The site on this tail assembly chaperone posed a problem of mixed chemistry. Its helices displayed phenylalanine, methionine and leucine among arginines and acidic residues, so a nanobody had to cover greasy surface while accommodating the charges beside it. Nothing here was made or assayed; the structures and binding effects were all predicted.

Target sequence: MKPSDFFTRAKANEGERMPLSLPDGAPTDEWLLIRGVDSDEFRHAMDDFRRELLVLASVKDEAERAEKTEAARLKLNAALVIGWSFEVEFAEAALLEFLRESPYITAEVDRFASDRRRFFGKRSTGSPTD

Starting nanobody: EVQLVESGGGLVQPGGSLRLSCAASGRTVSIIIAGWFRQAPGQEREFVALILPSFGFTDYSDSAKGRFTISRDNAKNTVYLQMNSLKPEDTGVYFCAADISGEDFDLYWGQGTQVTVSS

The two are predicted to dock like this:
Amino acid sequence: MKPSDFFTRAKANEGERMPLSLPDGAPTDEWLLIRGVDSDEFRHAMDDFRRELLVLASVKDEAERAEKTEAARLKLNAALVIGWSFEVEFAEAALLEFLRESPYITAEVDRFASDRRRFFGKRSTGSPTD
Amino acid sequence: EVQLVESGGGLVQPGGSLRLSCAASGRTVSIIIAGWFRQAPGQEREFVALILPSFGFTDYSDSAKGRFTISRDNAKNTVYLQMNSLKPEDTGVYFCAADISGEDFDLYWGQGTQVTVSS
Repeated sequence: MKPSDFFTRAKANEGERMPLSLPDGAPTDEWLLIRGVDSDEFRHAMDDFRRELLVLASVKDEAERAEKTEAARLKLNAALVIGWSFEVEFAEAALLEFLRESPYITAEVDRFASDRRRFFGKRSTGSPTD
Repeated sequence: EVQLVESGGGLVQPGGSLRLSCAASGRTVSIIIAGWFRQAPGQEREFVALILPSFGFTDYSDSAKGRFTISRDNAKNTVYLQMNSLKPEDTGVYFCAADISGEDFDLYWGQGTQVTVSS
């Protein structure tokens, strides 16, 4: 084997489709296009997130700090999403609302993006494995 | 009410090691995001290490990479920073920050623990 057989960044940047299910588990034809945590864009989002945490350390008002912390976490989650199948324009505001209002999907995005196997070989197609 | 308590700071010679602890107490919570930051006298607070357990992800500043390790003990609601090969430039007050289970979506800060590396 060669060292390049172990490389993950290019596949993470390319992304993979994560199929969506309704809250009761019923499958749909909808999907999100998800980049992996090794991707350049997610890495950039992590740098921004770290800087935001430093800014939040200076915010005295608890309600303001809580609101901004939630916004920062959602924005970090949103950085994993490249696009979607919905017939609605893919835009940051719409994506943030979707992730905020669908916490089970937000949790699945995190698990999907963190699983490097999703971005390799025939098992990287987003289909569930048993 | 949630409180973060740092411990494990102290005086150490260059090349030495320290393990910092950050314990969350008050109520039954899960640590969602946790980090260590430090501040030297006359300097701004700077990032050291971050752990996001849900992503299985850790990140480090350039100065911490290869020498420091952040980890979490879920059973104790405790985050650790293992600091090896300490240098005089690592001297400062180390602060833990944690975002504790999503109910209040708030970032909590500890009071800080002093780390001094001098010969």

Numbering ran sequentially along each chain rather than by an antibody scheme. Every edit was made in the binder, on the best version so far, called the working design.

## Trial 1: F57L and L107P

Phe57 in CDR2 had rested on target Met46, while Leu107 in CDR3 touched target Leu53 and hydrogen-bonded through its backbone to target Arg65. Against the starting design, the pair likely lost on binding. No reliable bound arrangement emerged. Proline may have distorted the loop, but either edit could have been responsible.

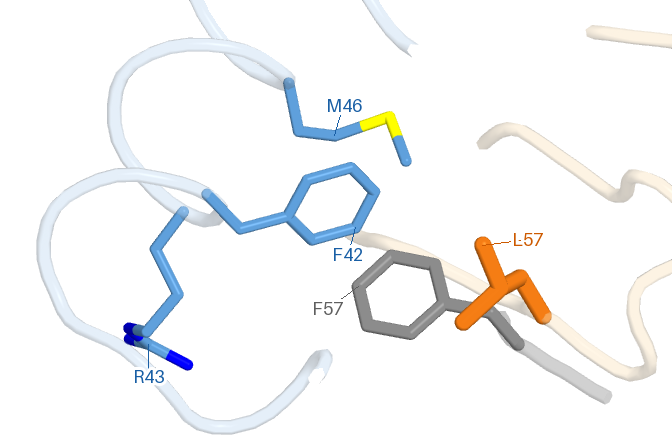
F57L near target Phe42, Arg43 and Met46, with the old side chain gray, the new one orange and target residues blue. Only one of the repeated predictions is pictured each time, with dashes for its possible hydrogen bonds; some don't hold up in repeat predictions, and the text doesn't count them.

## Trial 2: F55L and D106N

Phe55 in CDR2 had lain against target Phe42, Leu80 and Asp110. Asp106 in CDR3 had formed a salt bridge with target Arg65 and touched target Ala66. Predicted binding improved, and both edits were kept. Leu55 met target Val37, Phe42 and Asp110, while Asn106 replaced the salt bridge with a hydrogen bond. Leucine may have fitted that patch better, though neither edit was tried alone.

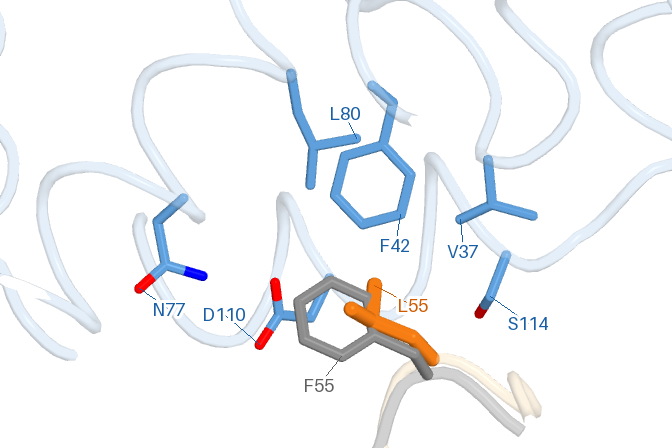
F55L among target Val37, Phe42, Leu80 and Asp110.

## Trial 3: N106L

Asn106 had hydrogen-bonded to target Arg65 and touched target Ala66. Judged against the working design, leucine conferred no clear change in predicted binding, so asparagine stayed. Leu106 leaned on target Glu62 instead, perhaps offsetting the lost bond.

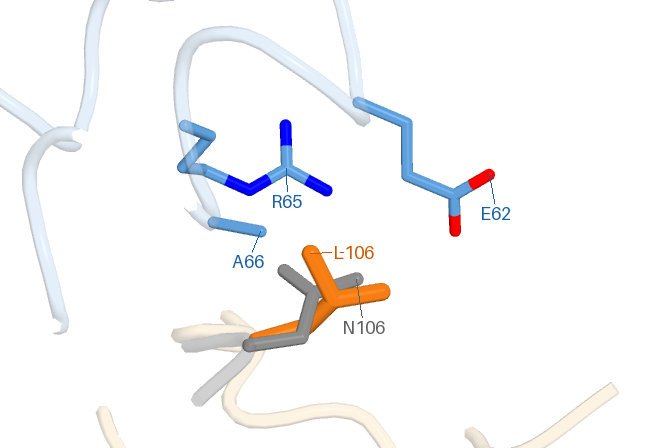
N106L beside target Glu62, Arg65 and Ala66.

## Trial 4: I32D

Ile32 in CDR1 had rested against target Arg73. The predicted interface with aspartate was better than the working design's, and the edit was kept. Asp32 formed a salt bridge with that arginine, which gained a hydrogen bond from binder Ser54 and lost its bridge to binder Asp99. Position 32 seemed a good place to answer this positive charge.

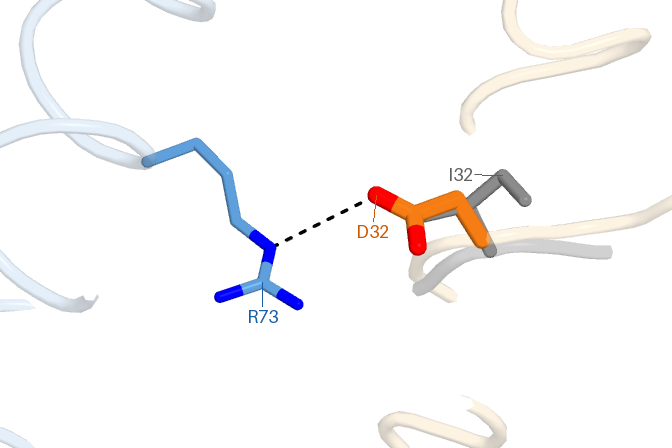
I32D beside target Arg73.

## Trial 5: L55S

Leu55 had contacted target Phe42 and Asp110. Serine likely made a poorer binder and was dropped. It hydrogen-bonded to target Ser114 but no longer reached target Phe42, and binder Ser54 lost its hold on target Arg73 and Asp110. The new bond apparently could not repay those losses.

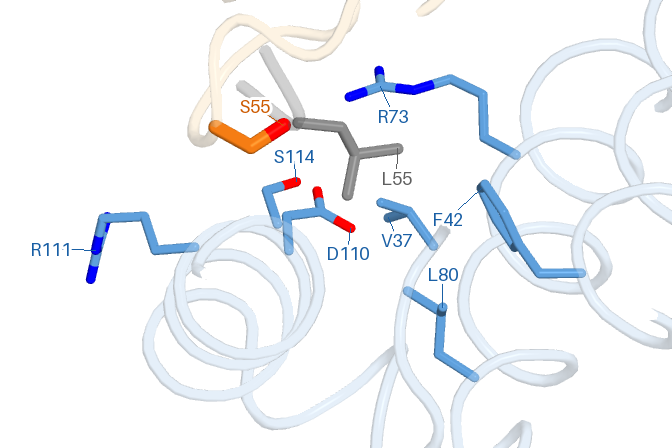
L55S near target Phe42, Asp110 and Ser114.

## Trial 6: L50G and L107T

Leu50 in CDR2 had covered target Phe49, and Leu107 had touched target Thr69 while its backbone bonded to target Arg65. Basically, these edits sharply reduced predicted binding, and both were discarded. The complex could not be modelled with confidence. Removing two leucines plausibly stripped away hydrophobic support, with each one's share unknown.

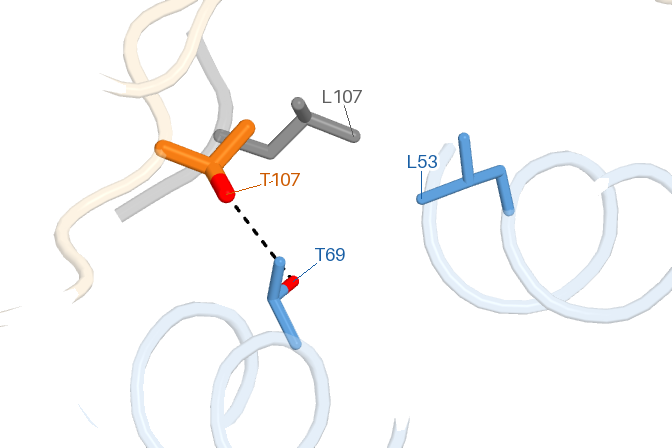
L107T near target Leu53 and Thr69.

## Trial 7: L55K

Leu55, still against target Phe42 and Asp110, became lysine. This likely lost heavily to the working design on binding, and leucine stayed. There was no dependable structure to inspect. Burying a charge beside the phenylalanine may have cost more than the nearby aspartate could return.

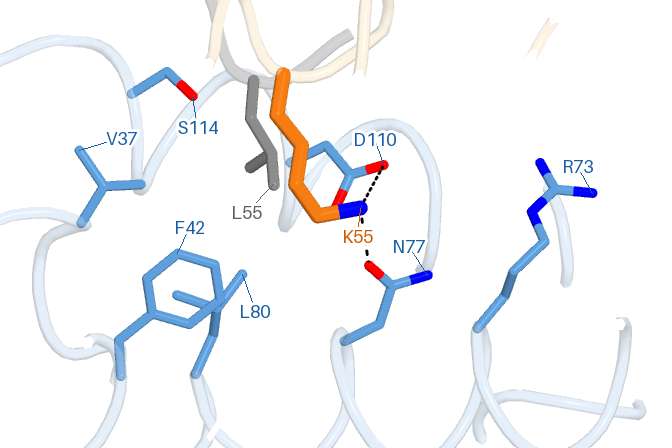
L55K near target Phe42, Arg73 and Asp110.

## Trial 8: D99L

Asp99 in CDR3 no longer had a stable partner on the target. Modelled binding improved with leucine, which was carried forward. Leu99 nestled against target Phe49, Thr69 and Arg73, and several CDR2 contacts shifted. The gain probably came from replacing an unpaired charge with a side chain suited to an aromatic ring and an arginine's hydrocarbon stem.

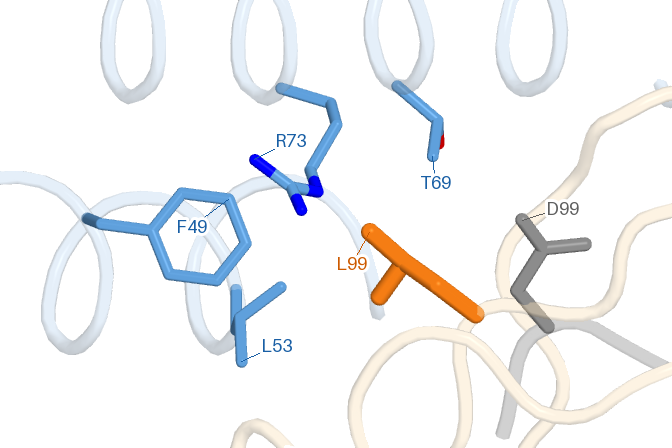
D99L among target Phe49, Leu53, Thr69 and Arg73.

## Trial 9: N106S

By now Asn106 hydrogen-bonded to target Arg65 and the backbone of target Glu62 and Ala66. Serine conferred diminished predicted binding and was not kept. It made no lasting contact, presumably being too short to reach the helix.

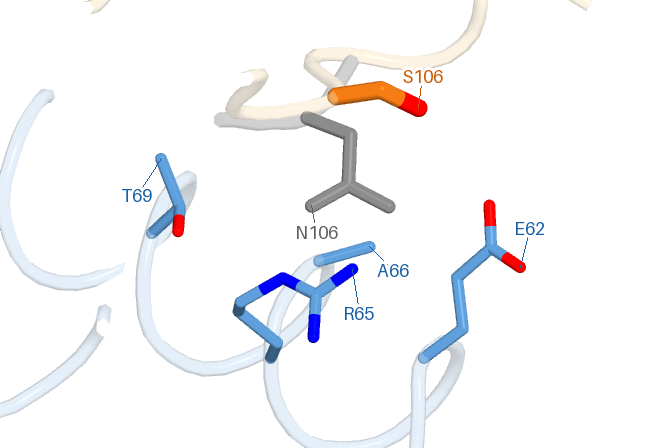
N106S near target Glu62, Arg65, Ala66 and Thr69.

## Trial 10: I33Q and L50F

Ile33 in CDR1 had touched target Phe49 and Arg73, and Leu50 had touched target Met46. The computed interface was far worse than the working design's, so neither edit survived. Gln33 hydrogen-bonded to target Arg73 but left target Phe49. Phe50 spread across target Met46, Phe49 and Leu53, while binder Phe37 lost contact with that leucine. Crowding or misplaced polarity could have outweighed the added contacts.

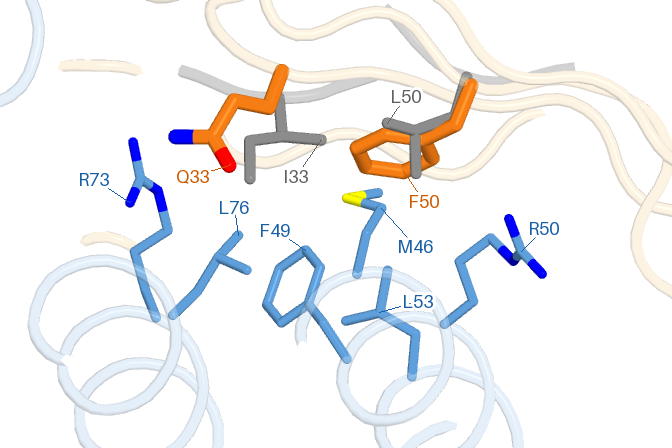
I33Q and L50F near target Met46, Phe49, Leu53 and Arg73.

## Trial 11: D32I

Asp32, salt-bridged to target Arg73, reverted to isoleucine. The result was likely a much poorer binder, and aspartate stayed. Ile32 only grazed the arginine. With binder Asp99 already replaced, the reversion left that charge without a salt bridge from the binder, which may explain the size of the loss.

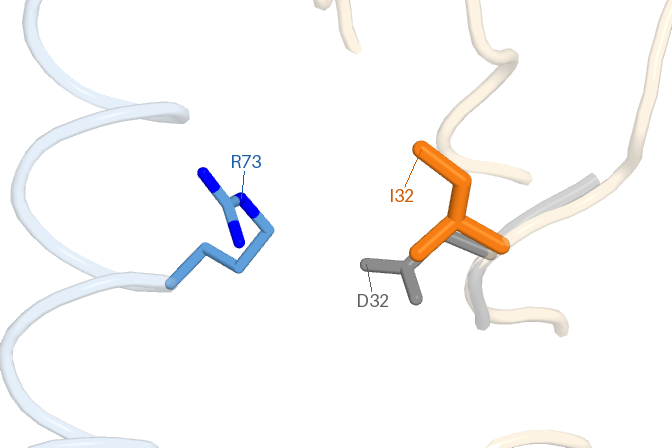
D32I beside target Arg73.

## Trial 12: N106F

Asn106 still bonded to target Glu62, Arg65 and Ala66. What phenylalanine did was reduce expected binding, so it was dropped. The ring touched only target Ala66, and binder Phe105 lost contact with target Thr69. Since leucine had been tolerated in an earlier background, shape probably mattered alongside the missing hydrogen bonds.

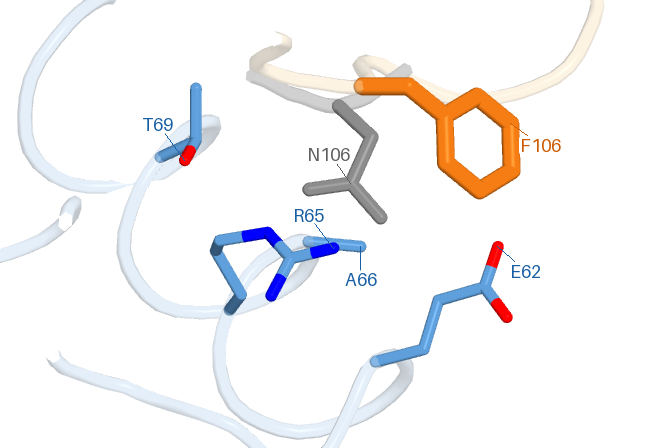
N106F near target Glu62, Arg65, Ala66 and Thr69.

## Trial 13: L52I and F105L

Leu52 in CDR2 had only brushed target Phe42, Met46, Arg73 and Leu76, while Phe105 in CDR3 lay on target Thr69, Glu70 and Arg73. Against the working design, the pair likely won on binding and was adopted. Ile52 settled on target Met46. Leu105 stayed against target Thr69 and Arg73 and made a backbone hydrogen bond to target Glu70, and binder Leu107 gained one to target Thr69. Both loops may have seated more snugly, but the credit could not be divided.

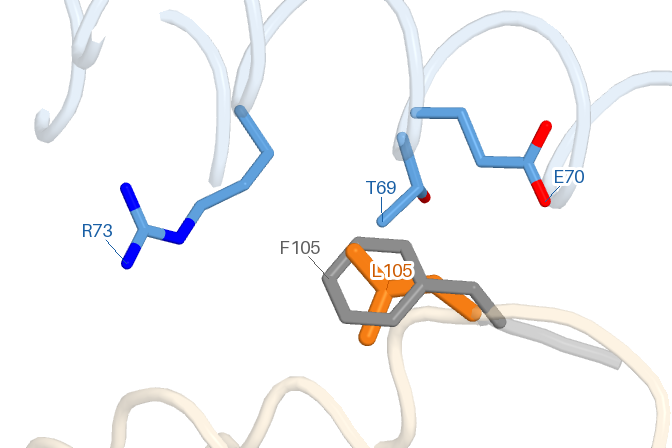
F105L beside target Thr69, Glu70 and Arg73.

## Trial 14: E103K

Glu103 in CDR3 had no persistent target contact. Predicted binding remained comparable after the charge reversal, and glutamate stayed. Lysine found no partner either, suggesting that this position lay outside the interface.

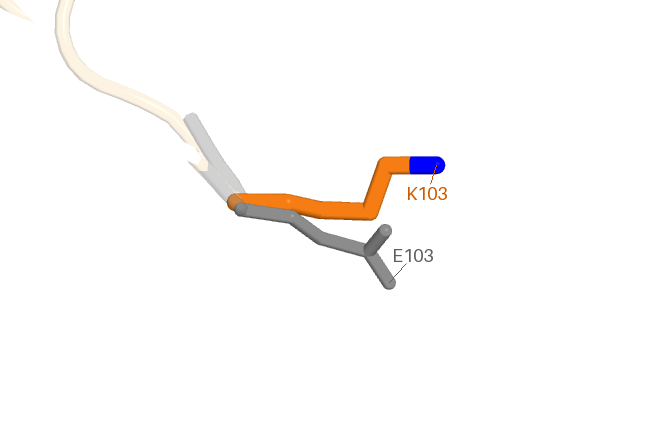
E103K, with no target residue close enough to draw.

## Trial 15: L107Y

Leu107 had touched target Leu53, Leu56 and Thr69, with backbone bonds to target Arg65 and Thr69. Tyrosine conferred no real change in modelled binding and was not adopted. It added packing against target Ala57 and Arg65 but lost the bond to target Thr69, possibly an even trade.

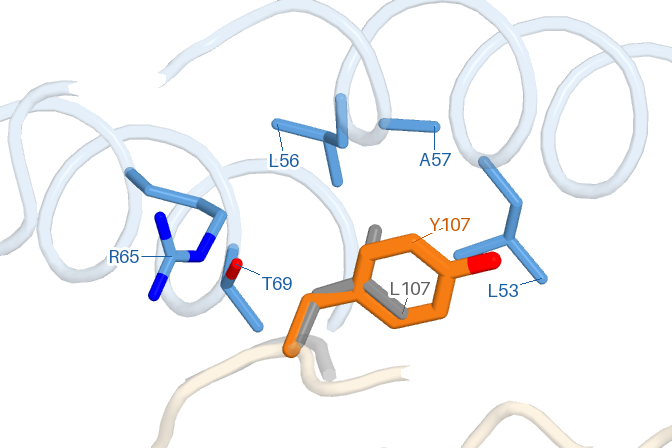
L107Y among target Leu53, Leu56, Ala57, Arg65 and Thr69.

## Trial 16: I33T

Ile33 had contacted target Phe49 and Arg73. The interface with threonine was likely on par with the working design's, so isoleucine stayed. Thr33 retained only target Phe49, which binder Leu50 stopped touching. A small branched side chain against that ring may have sufficed.

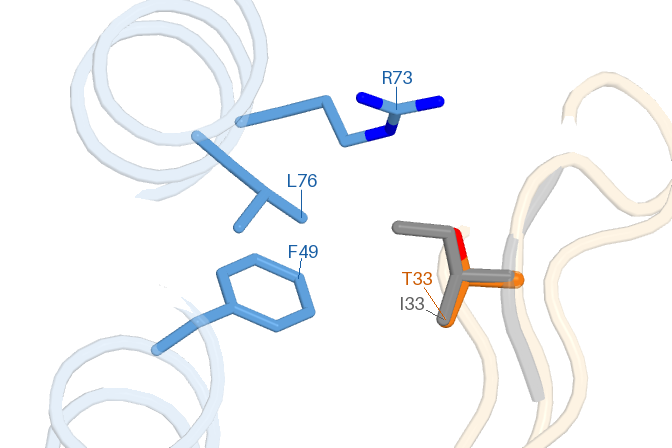
I33T near target Phe49, Arg73 and Leu76.

## Trial 17: L107W

Leu107, against target Leu53, Leu56 and Thr69, became tryptophan. This likely made a far poorer binder and was discarded. Trp107 kept the backbone bond to target Arg65 but lost target Leu56 and the bond to target Thr69. Binder Phe37 and Leu50 also came away from target Leu53 and Phe49, respectively. Given that tyrosine was tolerated, the larger indole probably exceeded the available room.

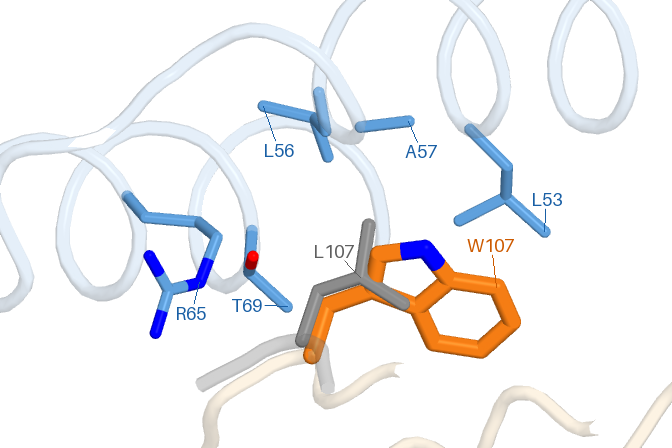
L107W among target Leu53, Leu56, Ala57, Arg65 and Thr69.

## The final design and what the predictions favored

The best design came from trial 13 and carried I32D, L52I, F55L, D99L, F105L and D106N. It was predicted to bind far better than the start, with a confidently modelled interface.

Final sequence: EVQLVESGGGLVQPGGSLRLSCAASGRTVSIDIAGWFRQAPGQEREFVALIIPSLGFTDYSDSAKGRFTISRDNAKNTVYLQMNSLKPEDTGVYFCAALISGEDLNLYWGQGTQVTVSS

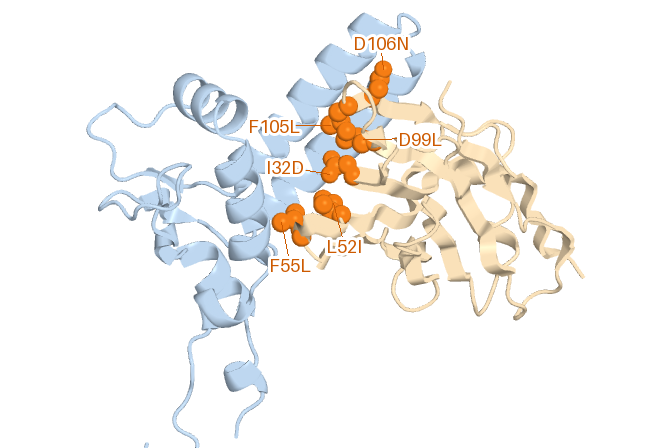
The final complex, with the target pale blue, the binder pale orange and side chains changed from the start as orange spheres.

The predictions favored an acid at binder position 32 to pair with target Arg73, leucine at 99, and isoleucine or threonine at 33 against target Phe49. In CDR2, hydrophobic Leu50, Ile52, Leu55 and Phe57 together covered target Val37, Phe42, Met46 and Phe49, while binder framework residues Phe37 and Trp109 covered target Leu53 and Leu54. Along the target helix bearing Arg65 and Thr69, the favored binder had leucine at 105, a medium-sized residue such as asparagine at 106, and leucine or tyrosine at 107.

The changes to avoid in the binder were losing the acid at 32, serine or lysine at 55, serine or phenylalanine at 106, and tryptophan at 107. Glycine and phenylalanine at 50 were also suspect, though each was tried only with a second edit. Overall, the predictions favored moderately sized hydrophobic side chains, with interface charge placed where it had a partner.